Side-chain substitutions in a minibinder against a Clostridium neonatale protein

The binder covers a largely nonpolar surface, edged with acidic side chains, on the HTH cro/C1-type domain-containing protein of Clostridium neonatale. Several helices and the loops between them form this surface.

Target sequence: MSIGDNIKKYRKLNKLTQKELGEKIGKKAITVRQYESGYIEPPTSVLIKIGEVLNVPTEKLINDSGSEISLPPVTSETAKLVEKALGIVDIEYTQEEKEALALTDALDILLKRNGYDISSFTASEADLIIKNIENMVTIMANLKEKK

Starting minibinder, 66 residues: SMLERLRRLYRENPNMPPRFRAAVELIIGYAEKAERGELPRIHVRVIRILAKRIFRAARRLGYKVD

In silico complex, binder last:
């Protein structure tokens, strides 16, 4: 996607009009429209301001591949794709690393069985789900210890 | 940072094989989400694991890594 396409994408995600973005970066609405259409290319200093206003790294405005599809959820399949691409087949994961991958897969399975994807939740919500599972295990373990 | 190191690896090694380069791009994308607080901690941990493996592979292939 072009720089202009990326500006438009992130402006809409921030629920700003072209006029509102222009006001925040010191430009007229028509200038923002021209940036988004590709009629003019924003200077680097303006791109930095746009990134700050939209909470987007400047590199993402310049170098986004143009995919609107978010990156897929992180799973053991992600690890397999990376391993295949790197050509490393003789380096084993540590036990701790294997556990991290397994936990990620288990969470994905649990959510899907309940009609959700991990993308249905914010990072904070997903962290809270995991924390609550850990808390339940702790409660049950303490009950077993008391007998 | 892990993201700065990945970006430097990407820029400084333009002759990287296409599949290797794609893997670095993928992990850069996840690292960017992590820095924005858009990944849960269990995903961030996996991305760090994969980044370490990328750096190890890059060293084996003779790329500049640091």
């Amino acid at each position: 996607m072009s720089i202009g396409d990326n500006i438009k994408k992130y402006r809409k995600l921030n629920k700003l009009t072209q006029k509102e973005l222009g006001e925040k970066i010191g430009k007229k609405a028509i200038t923002v429209r021209q940036y988004e259409s590709g009629y003019i290319e924003p200077p680097t200093s303006v791109l930095i301001k746009i990134g700050e206003v939209l909470n987007v790294p400047t590199e993402k405005l310049i170098n986004d591949s143009g995919s609107e599809i978010s990156l897929p959820p992180v799973t053991s399949e992600t690890a397999k794709l990376v391993e295949k691409a790197l050509g490393i087949v003789d380096i084993e994961y540590t036990q701790e690393e294997k556990e991290a991958l397994a936990l990620t897969d288990a969470l994905d399975i649990l959510l899907k069985r309940n009609g959700y994807d991990i993308s249905s939740f914010t990072a904070s919500e997903a962290d809270l789900i995991i924390k609550n599972i850990e808390n339940m295990v702790t409660i049950m373990a303490n009950l077993k210890e008391k007998k | 940072s892990m993201l700065e190191r990945l970006r430097r690896l990407y820029r400084e090694n333009p002759n990287m094989p296409p599949r290797f380069r794609a893997a670095v791009e993928l992990i850069i994308g996840y690292a960017e989400k992590a820095e924005r607080g858009e990944l849960p901690r269990i995903h961030v941990r996996v991305i760090r694991i994969l980044a370490k493996r990328i750096f190890r592979a890059a060293r084996r292939l003779g790329y500049k890594v640091d």

Binder helix 3 makes most of the contacts. It begins near target D127 and I130, passes over target V74 and L101, and ends beside target D90 and I91. Binder helix 2 lies alongside, reaching target L71, V82 and L86. All structures and binding effects here are computed, not measured. Each step changes the running best, initially the starting design, and is compared with it. Substitutions always refer to the binder.

1. Problem: Does the P40S+H43F variant gain or lose affinity for the target? Solution: It is predicted to lose a great deal. In the starting binder, loop residue P40 rests on target A123 and A126, while H43 in helix 3 touches target V74 and I118 and hydrogen-bonds to the V74 backbone. The variant cannot be placed reliably on the target. Losing proline's rigidity or histidine's hydrogen bond could be responsible, but the two are not separated.

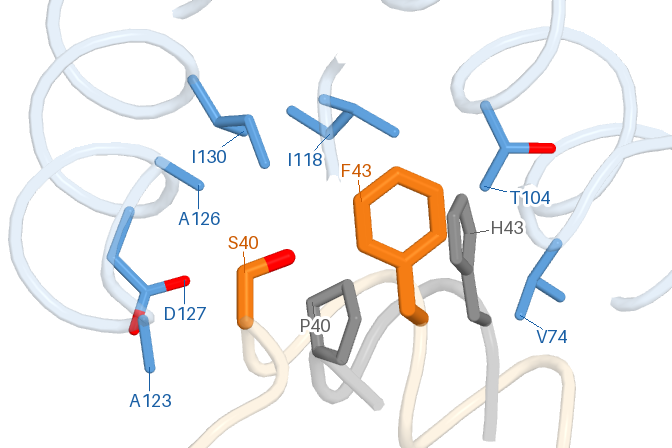
P40S+H43F, with old side chains in gray, new ones in orange and target residues, including V74, I118, A123 and A126, in blue. In every panel, a dashed line is a polar contact in that particular model; the text goes by what most predictions agree on, which may be fewer bonds.

2. Problem: A quick check on R41Y: gain, loss or wash? Solution: A predicted wash, so the starting design stays. At the head of binder helix 3, R41 lies against target D127 and forms a salt bridge with it. Tyrosine gives up both interactions but keeps the hydrogen bond from the binder backbone to D127, which suggests that the salt bridge is dispensable.

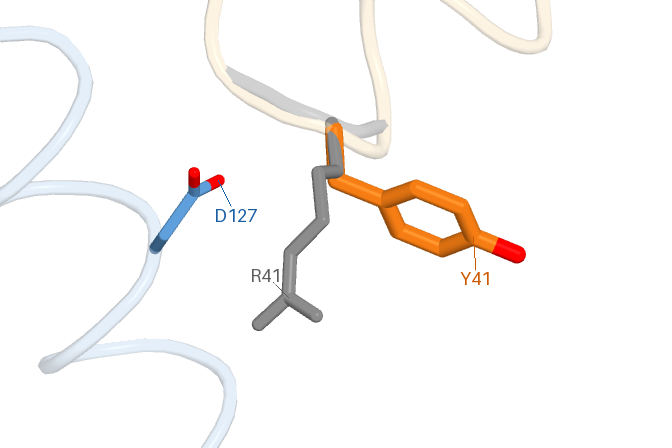
R41Y beside target D127, with the old binder laid onto the new pose.

3. Problem: How does K33M+I54R affect binding? Solution: Unfavourably: modelled binding suffers, and the pair is dropped. In binder helix 2, methionine touches target L71 as lysine does. In helix 3, R54 replaces isoleucine's packing against target V82 with a hydrogen bond to its backbone, a salt bridge to target E83 and contact with target L86. Meanwhile, binder I49 and L50 lose target Y93 and T78, respectively. A long, charged side chain may disturb this nonpolar packing, though neither substitution is tested alone.

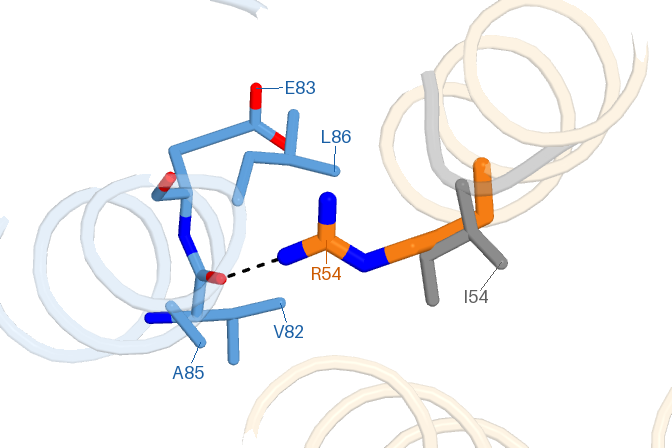
I54R among target V82, E83, A85 and L86.

4. Problem: Is binding gained or reduced with G37H? Solution: Neither; predicted binding is about the same, and glycine stays. This binder loop position only grazes target A123 with either residue, so the added ring apparently finds little to hold. The salt bridge from binder R41 to target D127 disappears, again without evident cost.

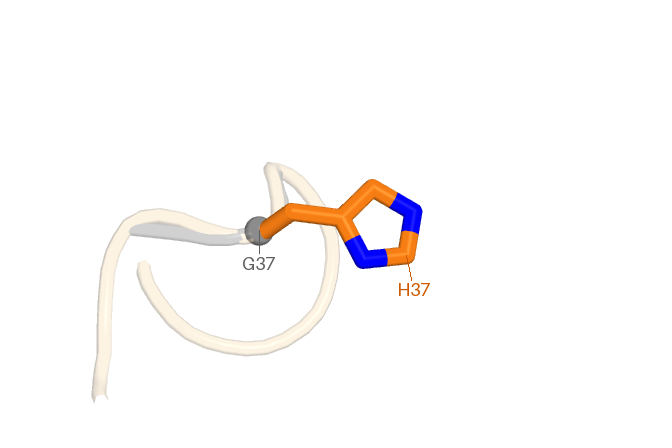
G37H, with the old binder laid onto the new pose and no target residue near enough to draw.

5. Problem: Would R7N+R36F hurt the binder's grip? Solution: No, binding is expected to hold roughly steady. Neither arginine, in binder helices 1 and 2 respectively, has a lasting target contact. N7 meets target N55 and V56 and hydrogen-bonds to the N55 backbone, while F36 leans on target L13. The binder also shifts on the target. The new contacts bring no clear advantage, and the pair is not kept.

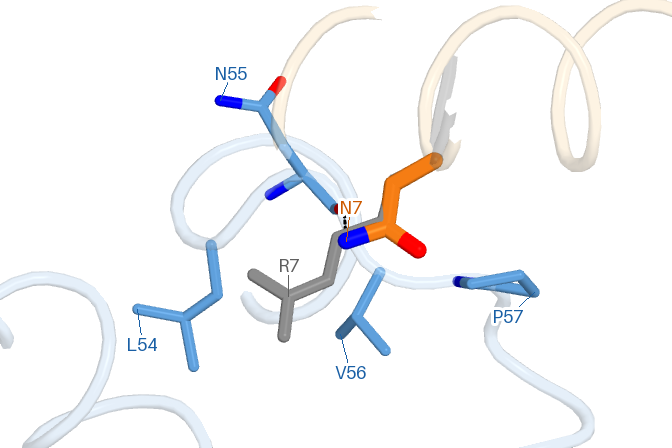
R7N near target L54, N55, V56 and P57, with the old binder laid onto the new pose.

6. Problem: Does H43Q+R56L raise or lower affinity? Solution: It raises predicted affinity and becomes the running best. Both positions lie in binder helix 3. Q43 still touches target V74, but lacks histidine's hydrogen bond to it and the contact with target I118. L56 sits against target I91 as arginine does, and binder R53 now reaches target I88. Leucine may suit this nonpolar patch better than a charged residue, but the contacts do not clearly explain the gain, and neither substitution can take sole credit.

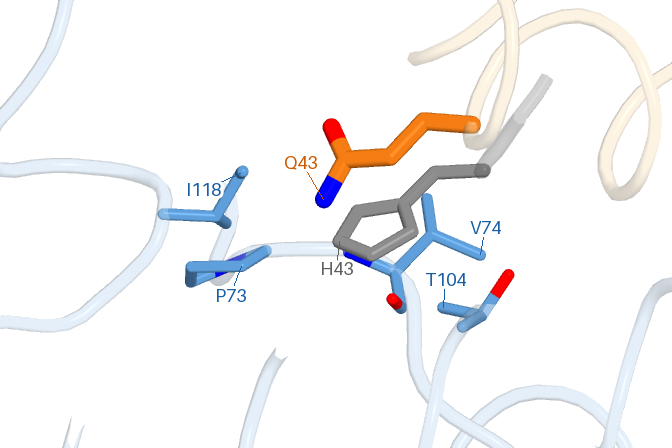
H43Q with target P73, V74, T104 and I118.

7. Problem: Is I49N a gain, a loss or a wash? Solution: A predicted loss, so isoleucine stays. Midway along binder helix 3, I49 lies against target Y93 and E97, whereas asparagine keeps only E97. A small polar amide is probably a poor partner for the tyrosine ring. Salt bridges appear from binder R41 to target D127 and from binder R53 to target E97, but do not make up the difference.

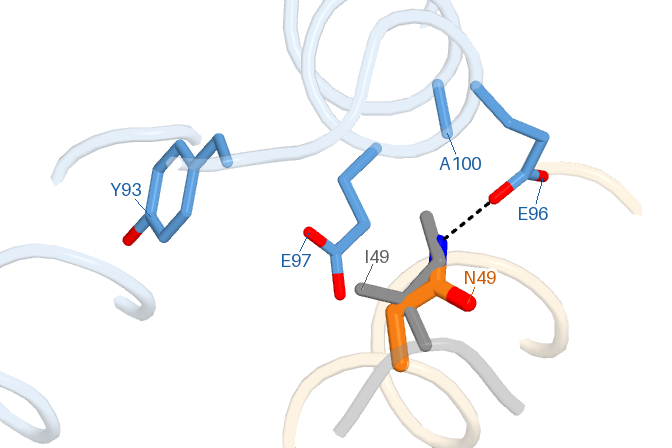
I49N with target Y93, E96, E97 and A100.

8. Problem: What is the effect of E35R on binding? Solution: Neutral: computed binding is essentially unaltered, and the substitution is not kept. Position 35 in binder helix 2 makes no persistent target contact as either glutamate or arginine, so the reversed charge has no direct partner.

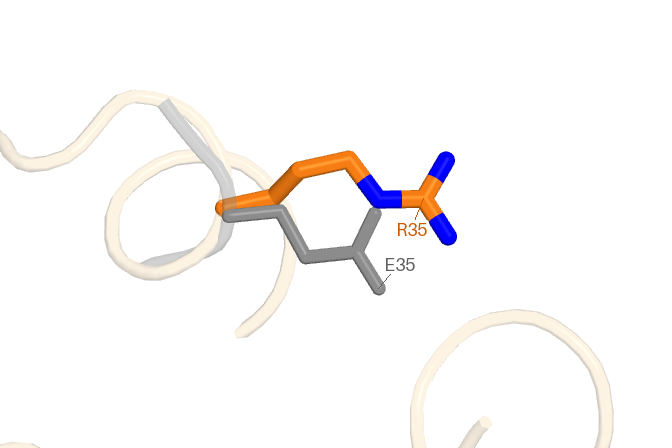
E35R, with no target residue close enough to draw.

9. Problem: Does I42V increase or reduce binding? Solution: Neither, according to the prediction, and isoleucine stays. Early in binder helix 3, both side chains nestle against target L103, T104 and I130. Valine is one carbon smaller but similarly branched and nonpolar, which seems sufficient in this design.

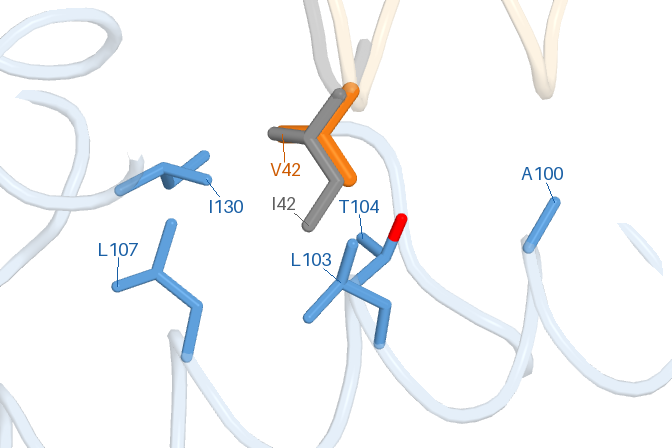
I42V among target A100, L103, T104, L107 and I130.

10. Problem: Would R19K weaken the binder's hold? Solution: No, modelled binding stays about level, and the running best is unchanged. In binder helix 2, lysine preserves both arginine's positive charge and its contact with target A85, consistent with a conservative exchange. Binder R41 regains its salt bridge to target D127 without apparent benefit.

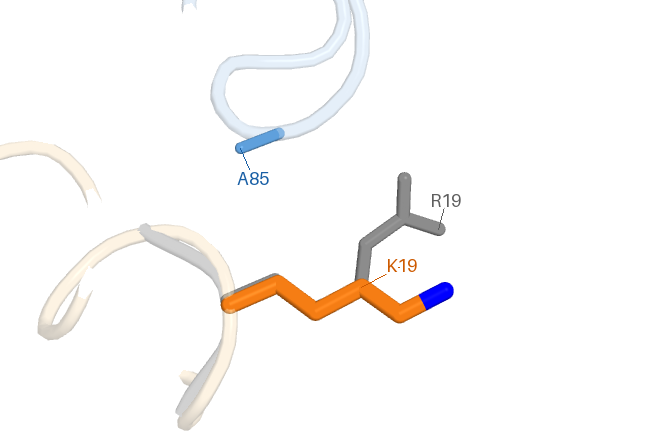
R19K beside target A85, with the old binder laid onto the new pose.

11. Problem: Does the I27M+L56W variant gain or lose affinity? Solution: It loses predicted affinity and is set aside. In binder helix 2, I27 presses on target V82, which methionine only brushes. In helix 3, W56 keeps target I91 and adds I88, but binder R53 loses that same I88, and binder R60 loses its salt bridge to target D90. The bulky ring may displace its neighbours, though the looser fit at position 27 could matter as much.

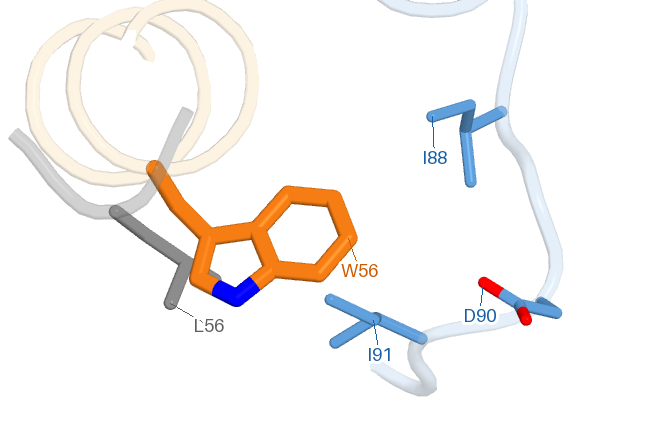
L56W with target I88, D90 and I91.

12. Problem: A quick check on V46L: gain, loss or wash? Solution: A predicted gain, and it joins H43Q+R56L in the running best. In binder helix 3, V46 touches target V74 and L101. Leucine keeps these and extends to target A100 and T104, plausibly filling this mostly nonpolar hollow more completely. Nearby, binder Q43 picks up contact with target P73 and a hydrogen bond to the target V74 backbone, which may also help.

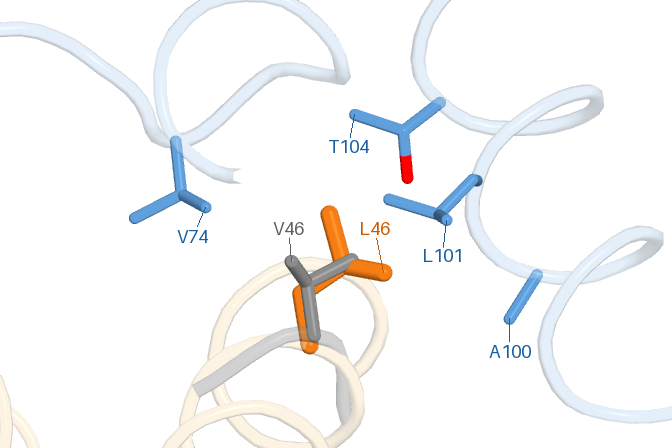
V46L among target V74, A100, L101 and T104.

13. Problem: How does Q43V+I49W affect binding? Solution: Very unfavourably: predicted binding falls sharply, and the pair is discarded. In the running best, Q43 touches target P73 and V74 and hydrogen-bonds to the latter's backbone, while binder I49 meets target Y93 and E97. No dependable bound arrangement emerges for the variant. Valine's side chain cannot make that hydrogen bond and tryptophan may be too large, so either change in helix 3 could be at fault.

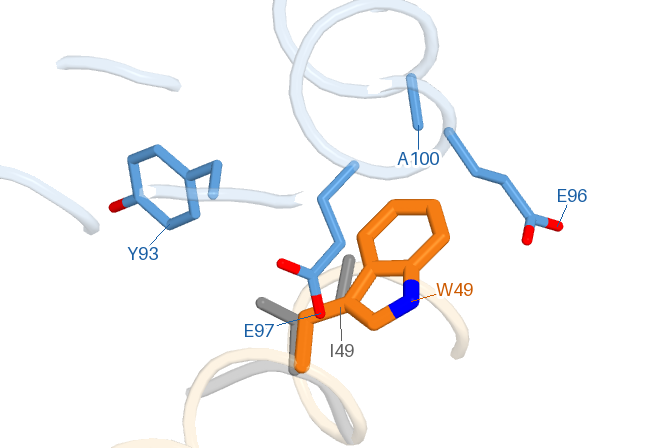
I49W with target Y93, E96, E97 and A100.

14. Problem: Is binding gained or reduced with I49M+R53I? Solution: Neither; it is computed to be about the same, and the pair is not kept. In binder helix 3, M49 retains target Y93 and E97 and adds L101. Binder I53 still touches target I91 and Y93, but lacks arginine's salt bridge to target E83, hydrogen bond to the I91 backbone and contact with I88. Added nonpolar packing may offset these losses, or the lost interactions may be worth little.

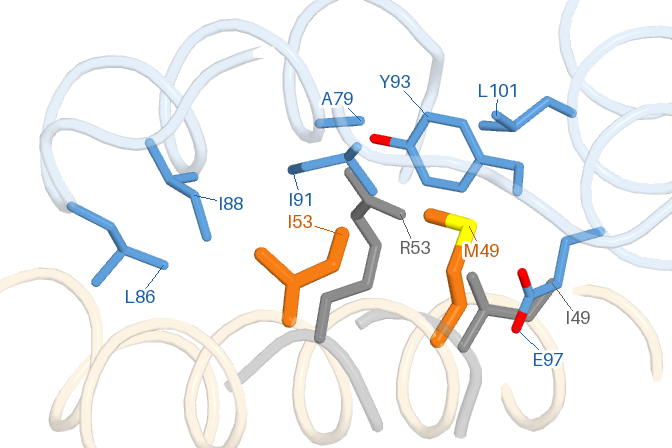
I49M+R53I with target residues including I88, I91, Y93, E97 and L101.

15. Problem: Would L26M+E35R hurt the binder's grip? Solution: Yes, it is expected to weaken binding, so it is dropped. Both positions are in binder helix 2. Residue 26 only skims target L71, T78 and V82 before and after, and residue 35 has no stable partner. Elsewhere, binder A23 loses target L86, and binder Q43 trades target P73 for I118. The effect may be indirect, since the substituted residues' own contacts do not explain it.

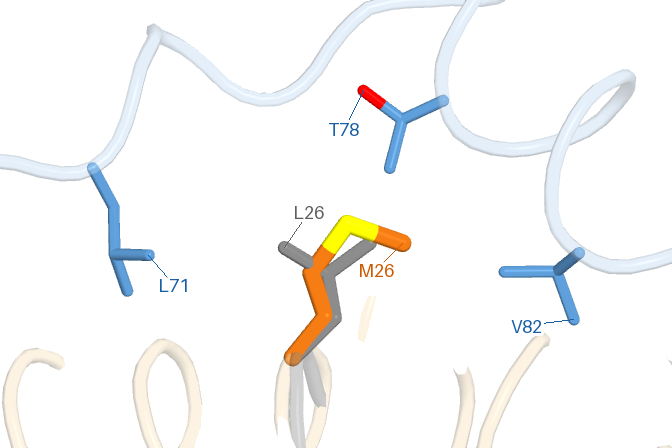
L26M near target L71, T78 and V82.

16. Problem: Does E35R alone raise or lower the affinity of the present running best? Solution: It lowers predicted affinity, and glutamate stays. Binder position 35 still holds nothing on the target, yet binder A23 and Q43 again lose target L86 and P73, respectively. E35R could therefore account for the loss in step 15. It is neutral in step 8, before V46L, so its effect seems to depend on the surrounding design, for reasons the contacts leave unclear.

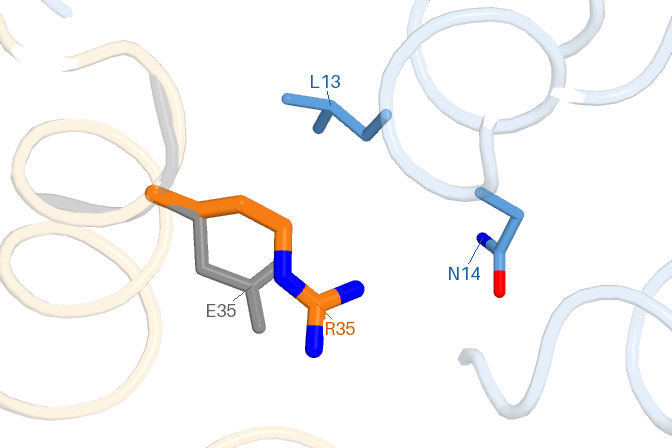
E35R with target L13 and N14, the old binder laid onto the new pose.

17. Problem: Is L26M+I42V a gain, a loss or a wash? Solution: A modelled loss, so neither is kept. Binder M26, like leucine, makes only glancing contact. Binder V42 retains target I130 but lets go of L103 and T104, and binder A23 loses target L86. Valine holds those partners at position 42 in step 9, so its smaller size may become a liability only alongside M26 or L46. A cost from methionine itself is also possible.

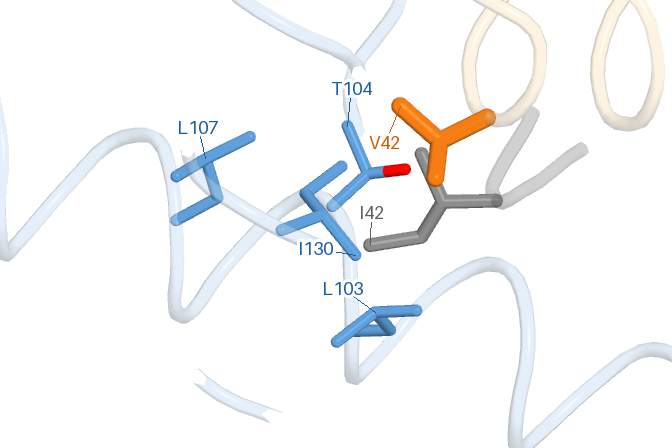
I42V with target L103, T104, L107 and I130.

18. Problem: What does L46V+I54V do to binding? Solution: The effect is favourable: predicted binding improves, giving a new running best. In binder helix 3, the restored V46 touches target V74, A100 and L101 but gives up T104. Binder V54 rests on target L86 as isoleucine does, and binder Q43 gains target I118. This design differs from that of step 6 only by I54V and surpasses its successor, which points to a benefit from V54 when position 46 is valine. The smaller residue may let the helix settle more comfortably.

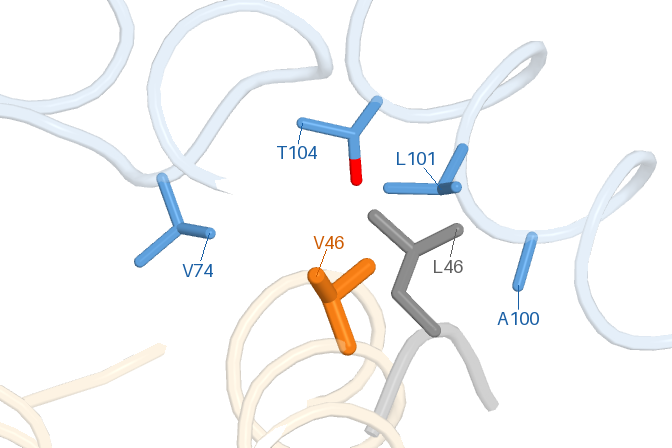
L46V among target V74, A100, L101 and T104.

The best design overall comes from step 18. It carries H43Q+I54V+R56L and is predicted to bind far better than the starting design.

Final sequence: SMLERLRRLYRENPNMPPRFRAAVELIIGYAEKAERGELPRIQVRVIRILAKRVFLAARRLGYKVD

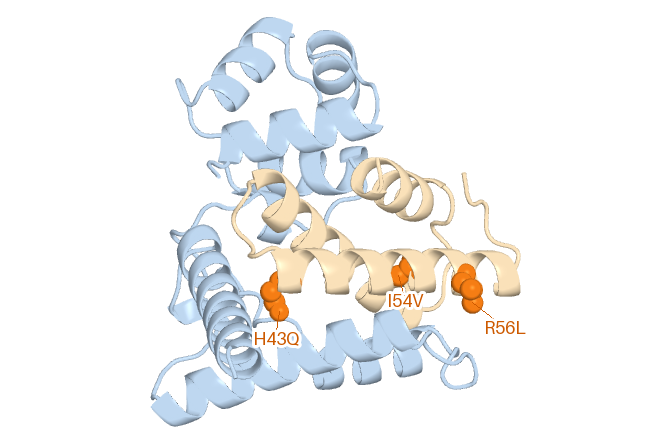
The final complex, with the target in pale blue, the binder in pale orange and the side chains changed by H43Q+I54V+R56L as orange spheres.

The predictions favour a binder whose helix 3 lays modestly sized nonpolar side chains along the target: I42 on target L103, T104 and I130, valine or leucine at 46 on target V74 and L101, I49 on target Y93, V54 on target L86, and L56 on target I91. Sizes are best judged together, since leucine at 46 helps alongside I54, yet valine at both positions does better still.

At binder position 43, the favoured designs carry glutamine, which can both pack and hydrogen-bond to the target V74 backbone. Binder P40 on target A123 and A126, F20 on target L86, and Y30 on target L71 and V74 flank this core. Salt bridges from binder R41 and R53 appear replaceable, and new peripheral contacts bring no clear gain.

The predictions argue against asparagine at binder position 49 and, with L46 present, arginine at 35. More tentatively, because they are tried only in pairs, the other choices to avoid include serine at 40, phenylalanine or valine at 43, tryptophan at 49 or 56, arginine at 54, and methionine at 26 or 27.